Side-chain swaps in a nanobody against a DUF6922 protein

The target is a DUF6922 domain-containing protein from Sphingobacteriaceae, or possibly one domain of it: MIHKVSRPDLPKVLFWDFDFDRLDWHRSYRTIIERVLDKGSPSEWEEMIRFYGRENVIEALKKNITYLSDMTMEAVCKYFQLSKEMLKCYTKKQSGQGHWH

The starting binder is a nanobody (VHH): QVQLQESGGGLVQPGGSLRLSCAASGRIPSDNSSSWFRQAPGKEREFVAVAYSGTSIAFYADSVQGRFTVSRDDAKNTVYLQMNSLKPEDTAVYYCAIYDLRGLYYGPDYWGQGTQVTVSA

Here is the predicted structure of the unmutated complex.
């Protein structure tokens, strides 16, 4: 069954503003990663990384996640050993007028 | 407003390979995912694999991990499923689907009509 094997062990309370039972954990991976990075505990970070894969999470940070708060960006860089210039959200923030890409 | 056409299905012996294609046309969302699902007779439709526009990220069902590879050619609006080491339990109608990633929830998907894959001696 698709539901049995396709969701991370994350608490419903972390997603209080969503219809939790309707979330598509693969299609919405960027939103889920953003939420866990922004509001999740250290163990919830670990579960999210286990489910999606560390390399996929790093790829999402580099290419797909367009917004993180400054505080979350710093935590992410420390945790994954990345520089801010590697993050899509950082480079998009620096180029906010759109004429760079 | 999006049309999907699967191809590449057929009859193959166990251990064989097939490559499925899904060509998309119409007003395709620029930020999309391309998914493969399958449905065997009498069973529920199940997730197989997903790939995303603008990234190399892909996810797979446990039952196909290591044997199947999903890929995209964004210039051709085509997604592929390379299926290796096929087993009889892979027998199903395979469907492609596109999801507009601006939404967060399970919602209307664009679906293809399906292509039959049969793995039998």
């Amino acid at each position: 069954m698709i539901h049995k094997v396709s969701r991370p062990d994350l608490p419903k309370v972390l997603f209080w503003d969503f219809d939790f039972d309707r979330l598509d954990w693969h299609r919405s991976y960027r939103t889920i990663i953003e939420r866990v990075l922004d509001k999740g505990s250290p163990s919830e970070w670990e579960e999210m990384i286990r489910f999606y894969g560390r390399e996929n999470v790093i790829e999402a940070l580099k290419k797909n996640i367009t917004y993180l708060s400054d505080m979350t960006m710093e935590a992410v860089c420390k945790y994954f050993q990345l520089s801010k210039e590697m993050l899509k959200c950082y480079t998009k923030k620096q180029s906010g007028q759109g004429h760079w890409h | 407003q999006v049309q999907l056409q699967e191809s590449g299905g057929g009859l193959v012996q166990p251990g064989g390979s097939l490559r499925l294609s899904c060509a998309a046309s119409g007003r395709i969302p620029s930020d999309n995912s391309s998914s493969w699902f399958r449905q065997a007779p009498g069973k529920e439709r199940e997730f197989v694999a997903v790939a995303y526009s603008g990234t190399s990220i892909a996810f797979y069902a446990d039952s196909v991990q290591g044997r199947f590879t999903v890929s995209r050619d964004d210039a051709k609006n085509t997604v592929y499923l390379q299926m290796n080491s096929l087993k009889p339990e892979d027998t199903a109608v395979y469907y492609c689907a596109i999801y507009d990633l601006r939404g967060l929830y399970y919602g209307p998907d664009y679906w293809g009509q399906g292509t039959q894959v049969t793995v039998s001696a």

The site combines target loop residues F18, D19, L23, D24, H26, R27 and S28 with helical residues R22, Y29, R30, T31, Y52, N56, E59, A60 and N64. Numbering runs sequentially along each chain, without an antibody scheme. All structures and binding changes here are a model's predictions, not observations. Each round makes one swap in the best design so far, initially the starting nanobody.

Round one is Y106S in CDR3, where the tyrosine's backbone hydrogen-bonds to target R22. The swap is predicted to diminish binding sharply, and no reliable pose emerges. Serine has the same backbone atoms, so the ring may help hold them in place.

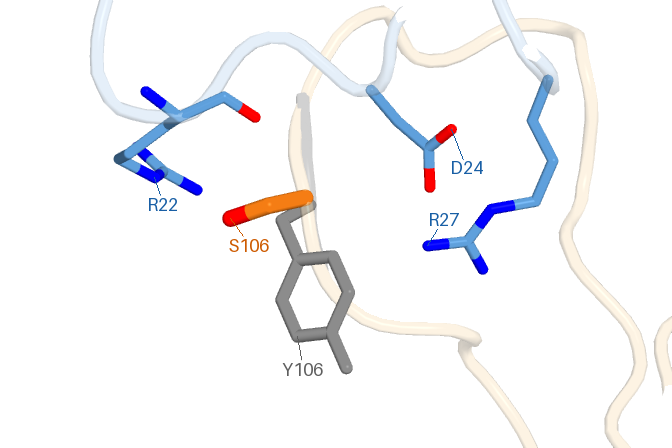
Y106S beside target R22, D24 and R27, with the old side chain gray, the new one orange and target residues blue. Dashes in these pictures mark polar contacts in a single prediction; the description keeps to bonds found in a majority of the models.

Next door, Y105R replaces a tyrosine that lies against target D19, R22 and L23 and hydrogen-bonds to the D19 backbone. This is a far poorer predicted binder, with no dependable placement. A flexible, charged chain probably cannot reproduce the fit of a ring tipped with a hydroxyl.

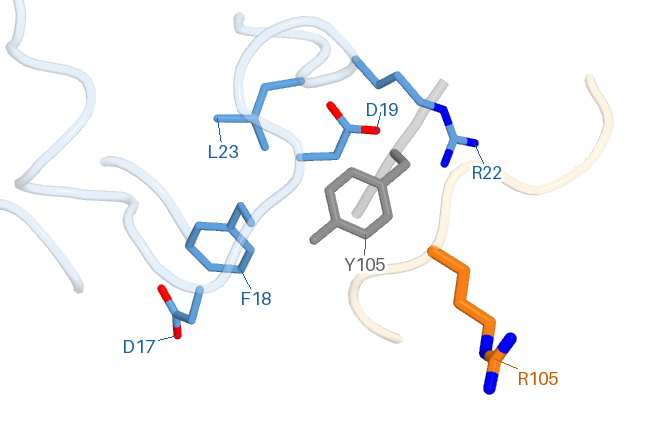
Y105R, laid onto the earlier pose, with target D17, F18, D19, R22 and L23.

In CDR2, S56G removes a side chain that only grazes target E59. The model predicts greatly diminished binding and settles on no pose. So faint a contact does not explain this, though glycine could loosen the loop.

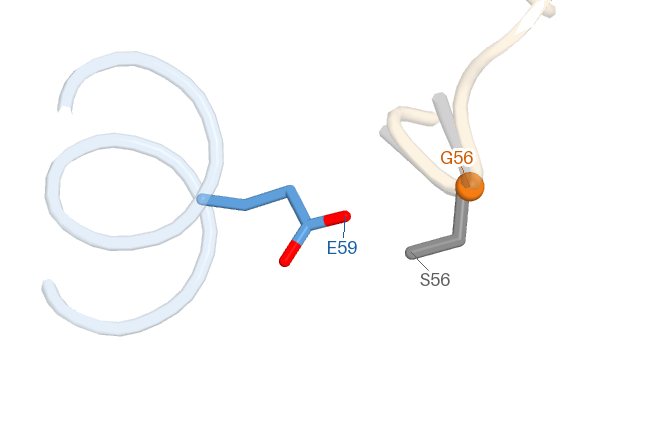
S56G with target E59.

Round four, T55Y, changes the CDR2 threonine that hydrogen-bonds to target E59. The variant is a much poorer predicted binder, and its position is uncertain. Tyrosine also offers a hydroxyl, but presumably too far from the backbone to keep that bond.

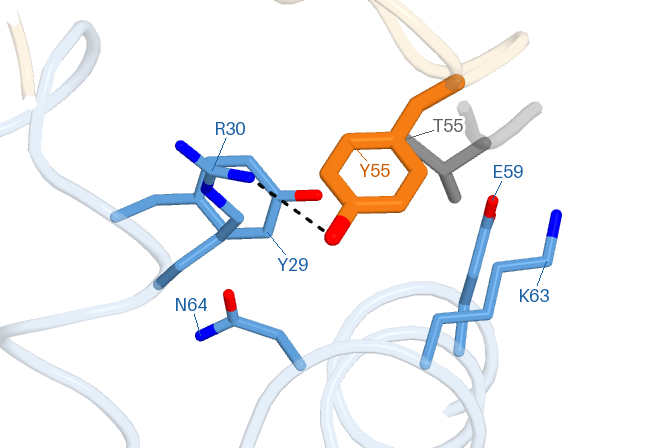
T55Y among target Y29, R30, E59, K63 and N64.

Y106P returns to the tyrosine whose backbone bonds to target R22. Proline is predicted to diminish binding severely, again without a trustworthy pose. It lacks both the aromatic ring and an amide hydrogen, and it restricts the backbone, any of which could upset the pairing.

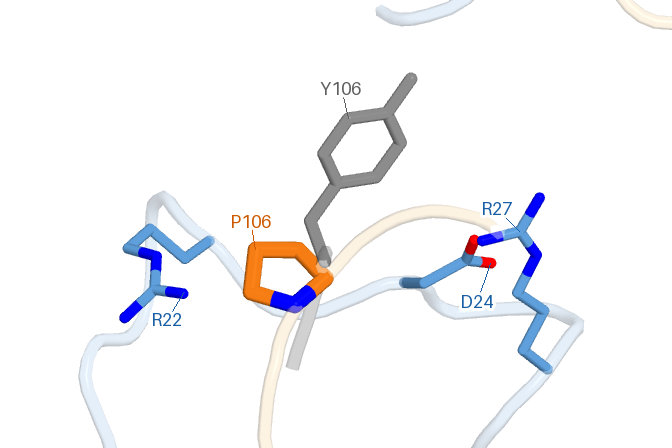
Y106P, laid onto the earlier pose, near target R22, D24 and R27.

S33N alters a CDR1 serine with no lasting target contact. The result is a far poorer predicted binder that the model cannot place with assurance. The contacts offer no explanation; perhaps the larger amide crowds its neighbors.

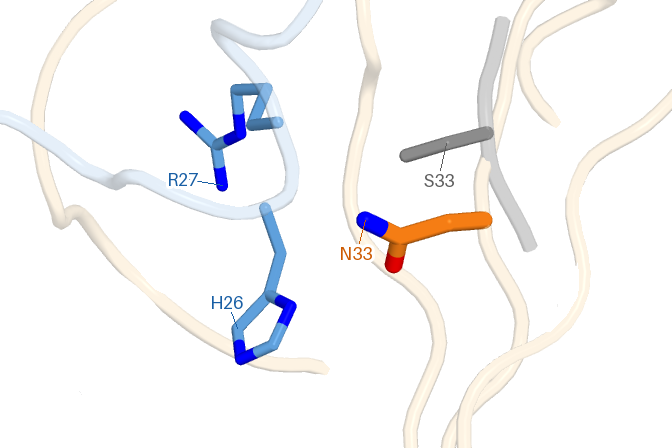
S33N with target H26 and R27.

Round seven, S35G, changes another CDR1 serine that makes no steady contact. It is predicted to boost binding and becomes the best design so far. Glycine has no steady contact either, so the effect is probably indirect, perhaps giving nearby side chains room to settle.

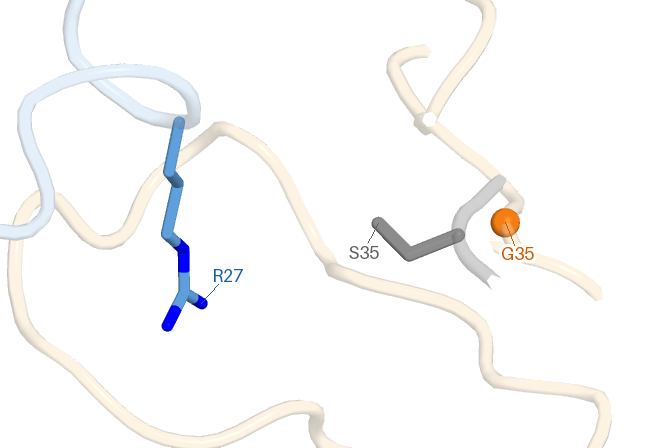
S35G with target R27.

With G35 carried forward, Y99R replaces a CDR3 ring that rests against target R27. A steep drop in binding is predicted, and the pose becomes unreliable. The swap likely trades a favorable meeting of ring and guanidinium for one between like charges.

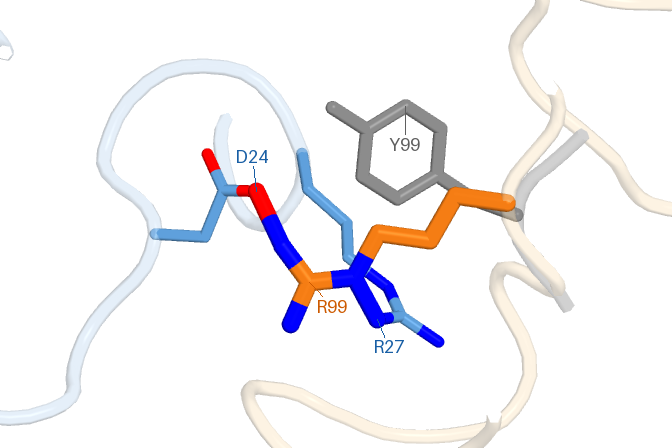
Y99R near target D24 and R27.

Y105E revisits the tyrosine on target D19, R22 and L23, whose own backbone now also bonds to target R27. Glutamate makes a much poorer predicted binder, with no convincing pose. As with arginine, the ring and hydroxyl are gone, and an acid may also be unwelcome beside target D19.

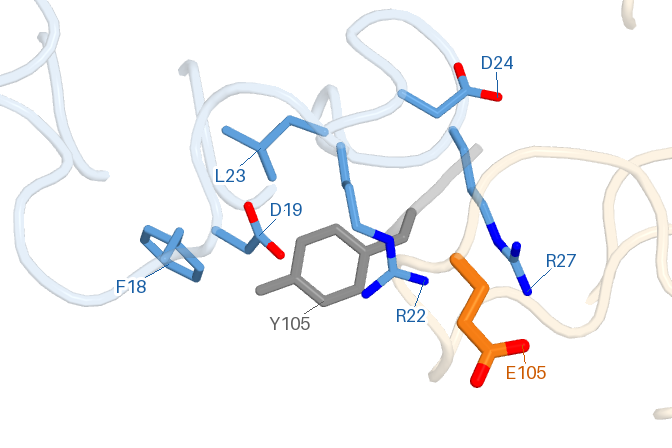
Y105E, laid onto the earlier pose, with target F18, D19, R22, L23, D24 and R27.

Round ten is Y52F in the binder's CDR2, where tyrosine leans on target Y29 and hydrogen-bonds to the backbone of target H26. This is a better predicted binder and is kept, so the best design so far has G35 and F52. Phenylalanine retains the Y29 contact and gives up the bond. Possibly that bond never repaid the cost of stripping water from the hydroxyl.

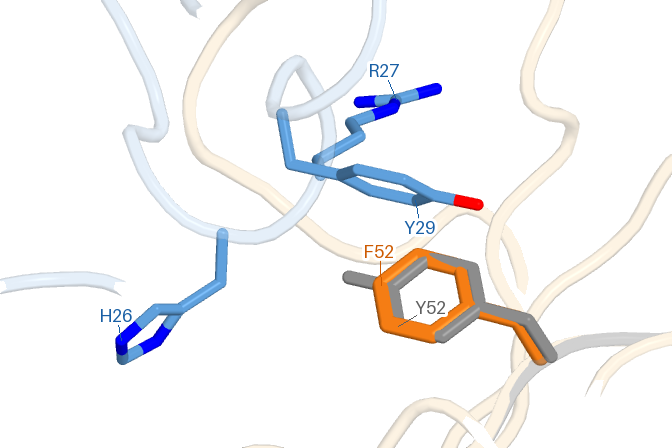
Y52F beside target H26, R27 and Y29.

T55K puts lysine in place of the threonine bonded to target E59. The swap is predicted to diminish binding greatly and yields no firm pose. A salt bridge might seem available, but this result and the tyrosine one suggest that the position needs a short side chain.

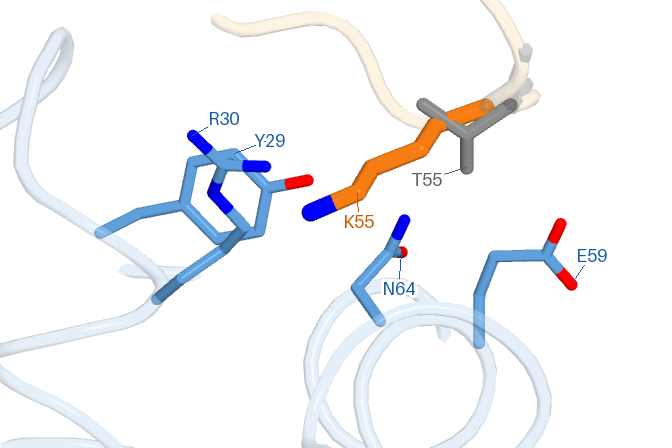
T55K, laid onto the earlier pose, with target Y29, R30, E59 and N64.

Y105F removes just the hydroxyl, which bonds to the target D19 backbone. The variant is a far poorer predicted binder. Its ring still lies on target D19, R22 and L23, the backbone bond to R27 survives, and some packing is even gained elsewhere. That points to the lost D19 bond: the same chemical change that helps at binder position 52 is costly here.

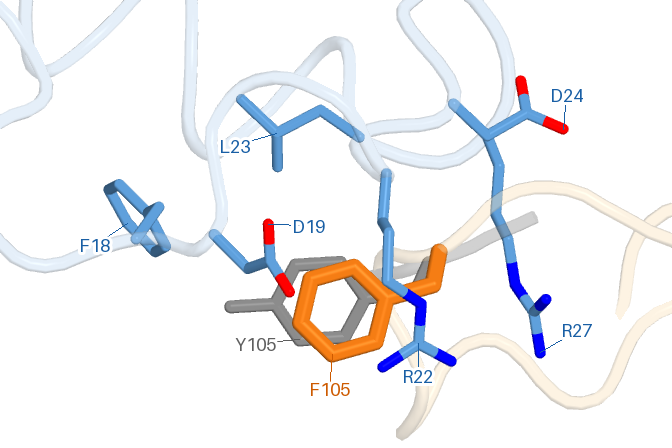
Y105F with target F18, D19, R22, L23, D24 and R27.

Round thirteen, L101Y, swaps a CDR3 leucine that sits against target R30. It is predicted to diminish binding, though less severely than the earlier losses. The tyrosine merely brushes target R27, and binder T55 loses its bond to target E59. The rigid ring may be too bulky to take leucine's place.

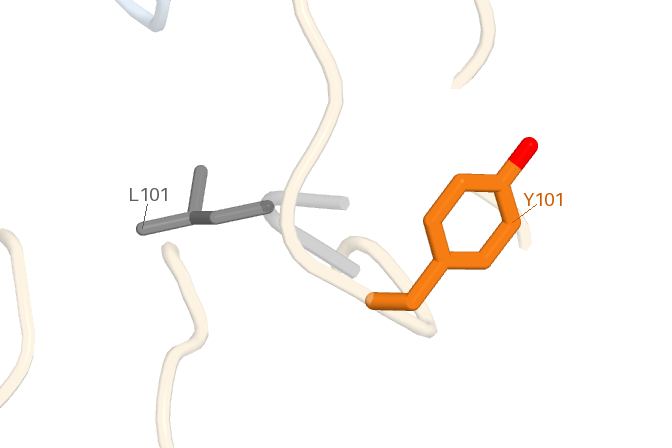
L101Y, with the old binder laid onto the new pose and no target residue close enough to draw.

L101Q replaces the same leucine on target R30. Predicted binding is essentially unchanged, and leucine stays. Glutamine hydrogen-bonds to the target R27 backbone, while binder E44 picks up target M1. The new bond plausibly offsets the lost packing, so a slimmer polar residue seems tolerable.

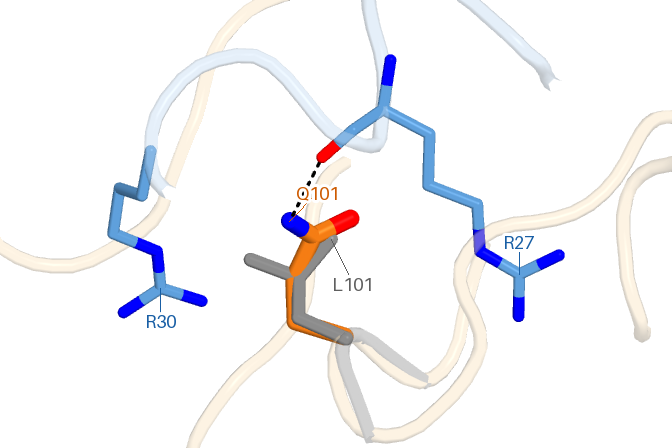
L101Q near target R27 and R30.

Y105A cuts the tyrosine spanning target D19, R22 and L23 down to a methyl group. Alanine gives a much poorer predicted binder. It only skims target R22, L23, D24 and S28, and the pose shifts. Despite new packing elsewhere, binder D100 and G103 lose their backbone bonds to target R27, and binder T55 lets go of target E59. The tyrosine appears to help seat the whole nanobody.

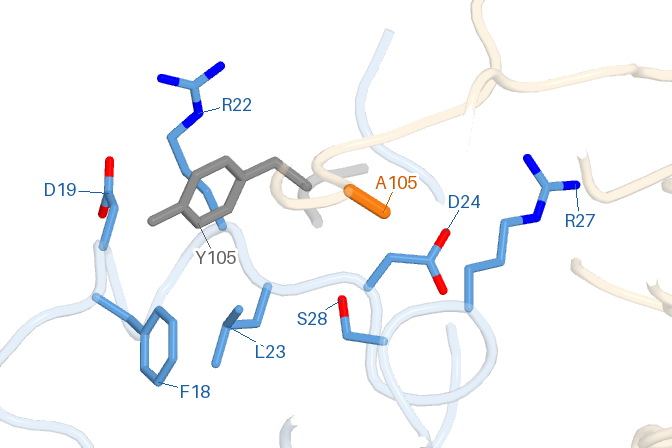
Y105A with target F18, D19, R22, L23, D24, R27 and S28.

Round sixteen is R102N, at a CDR3 arginine with no persistent target contact. The change is predicted to diminish binding heavily. Asparagine makes no steady contact either, but neighboring G103 loses its backbone bond to target R27, hinting that the arginine supports the loop's shape.

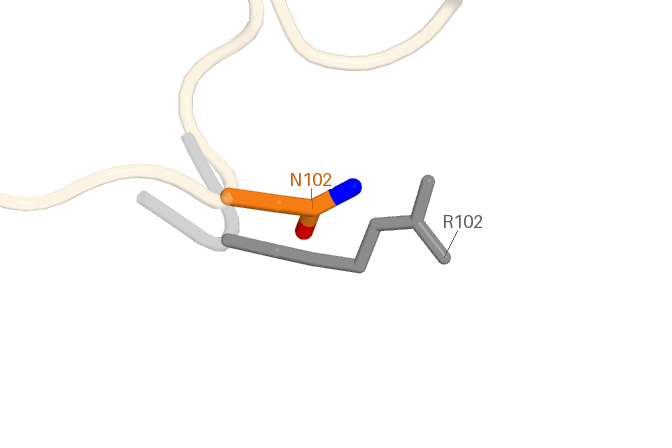
R102N, with no target residue close enough to draw.

D31L replaces the CDR1 aspartate that forms a salt bridge with target R30. This too is a far poorer predicted binder. Leucine finds no stable partner, and the bonds from binder T55 to target E59 and from binder D100 and G103 to target R27 disappear. Extra packing on target H26 and N56 does not compensate, so the charge pair probably steadies the wider interface.

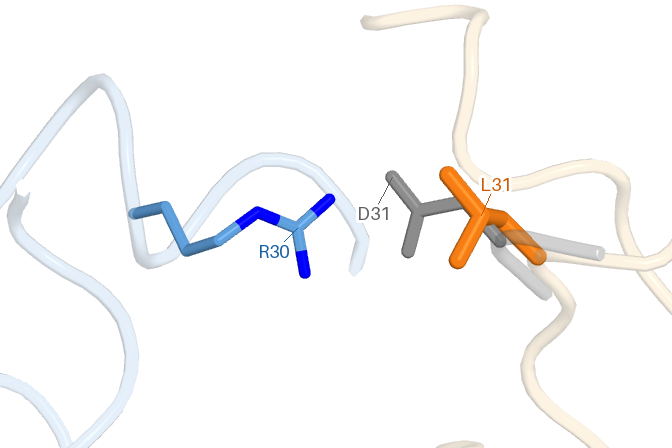
D31L with target R30.

Y106S comes up again, now alongside G35 and F52, with the tyrosine still paired backbone to backbone with target R22. Once more the model predicts sharply diminished binding. This time there is a pose, in which serine only grazes target R22, D24 and R27 and the pairing is gone, despite contacts gained elsewhere. This fits the idea that the ring positions the backbone.

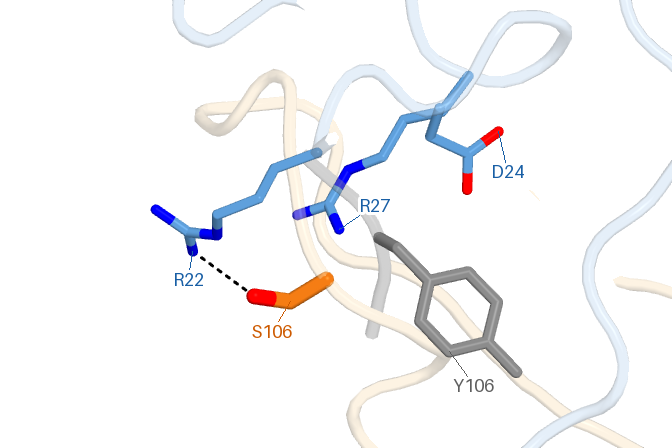
Y106S near target R22, D24 and R27.

F59Y adds a hydroxyl to a CDR2 ring nestled against the target's H26, Y29 and Y52. The outcome is a much poorer predicted binder with no assured pose. The hydroxyl may lack room or a bonding partner among those rings.

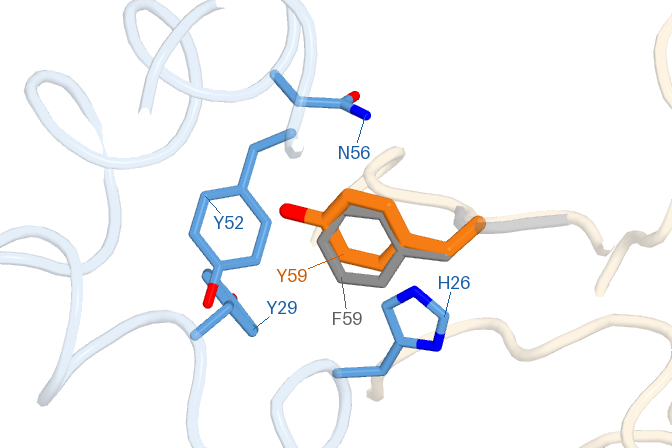
F59Y, laid onto the earlier pose, with target H26, Y29, Y52 and N56.

The best design overall carries S35G and Y52F. It is a far better predicted binder than the start, and its modelled interface is confident: QVQLQESGGGLVQPGGSLRLSCAASGRIPSDNSSGWFRQAPGKEREFVAVAFSGTSIAFYADSVQGRFTVSRDDAKNTVYLQMNSLKPEDTAVYYCAIYDLRGLYYGPDYWGQGTQVTVSA

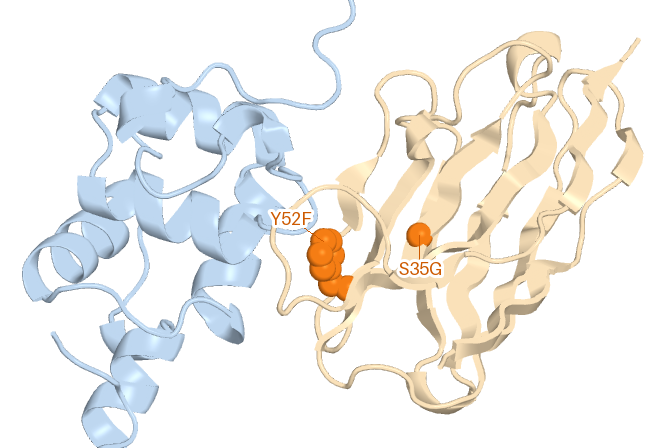
The final complex, with the target pale blue, the binder pale orange and the side chains changed from the start as orange spheres.

The predictions favor a CDR3 that fits closely around target R27, with an aromatic residue at binder position 99, a salt bridge from D109, and backbone bonds from D100, G103, Y105 and G107. Binder position 105 needs both ring and hydroxyl for the target's D19, R22 and L23, and tyrosine at 106 appears to support the backbone pairing with target R22. Target R30 wants an acid at binder position 31, while position 101 accepts leucine or glutamine more readily than tyrosine.

In CDR2, the predictions favor phenylalanine at 52 and 59 against target Y29, and a short hydrogen-bonding threonine at 55 for target E59. Binder F47, I57 and L104 add nonpolar packing but are never varied. They argue against long or bulky residues at binder position 55, a positive charge at 99, and treating residues with little contact as free to change: glycine helps at 35, but S33, S56 and R102 each fare much better than the replacement tried.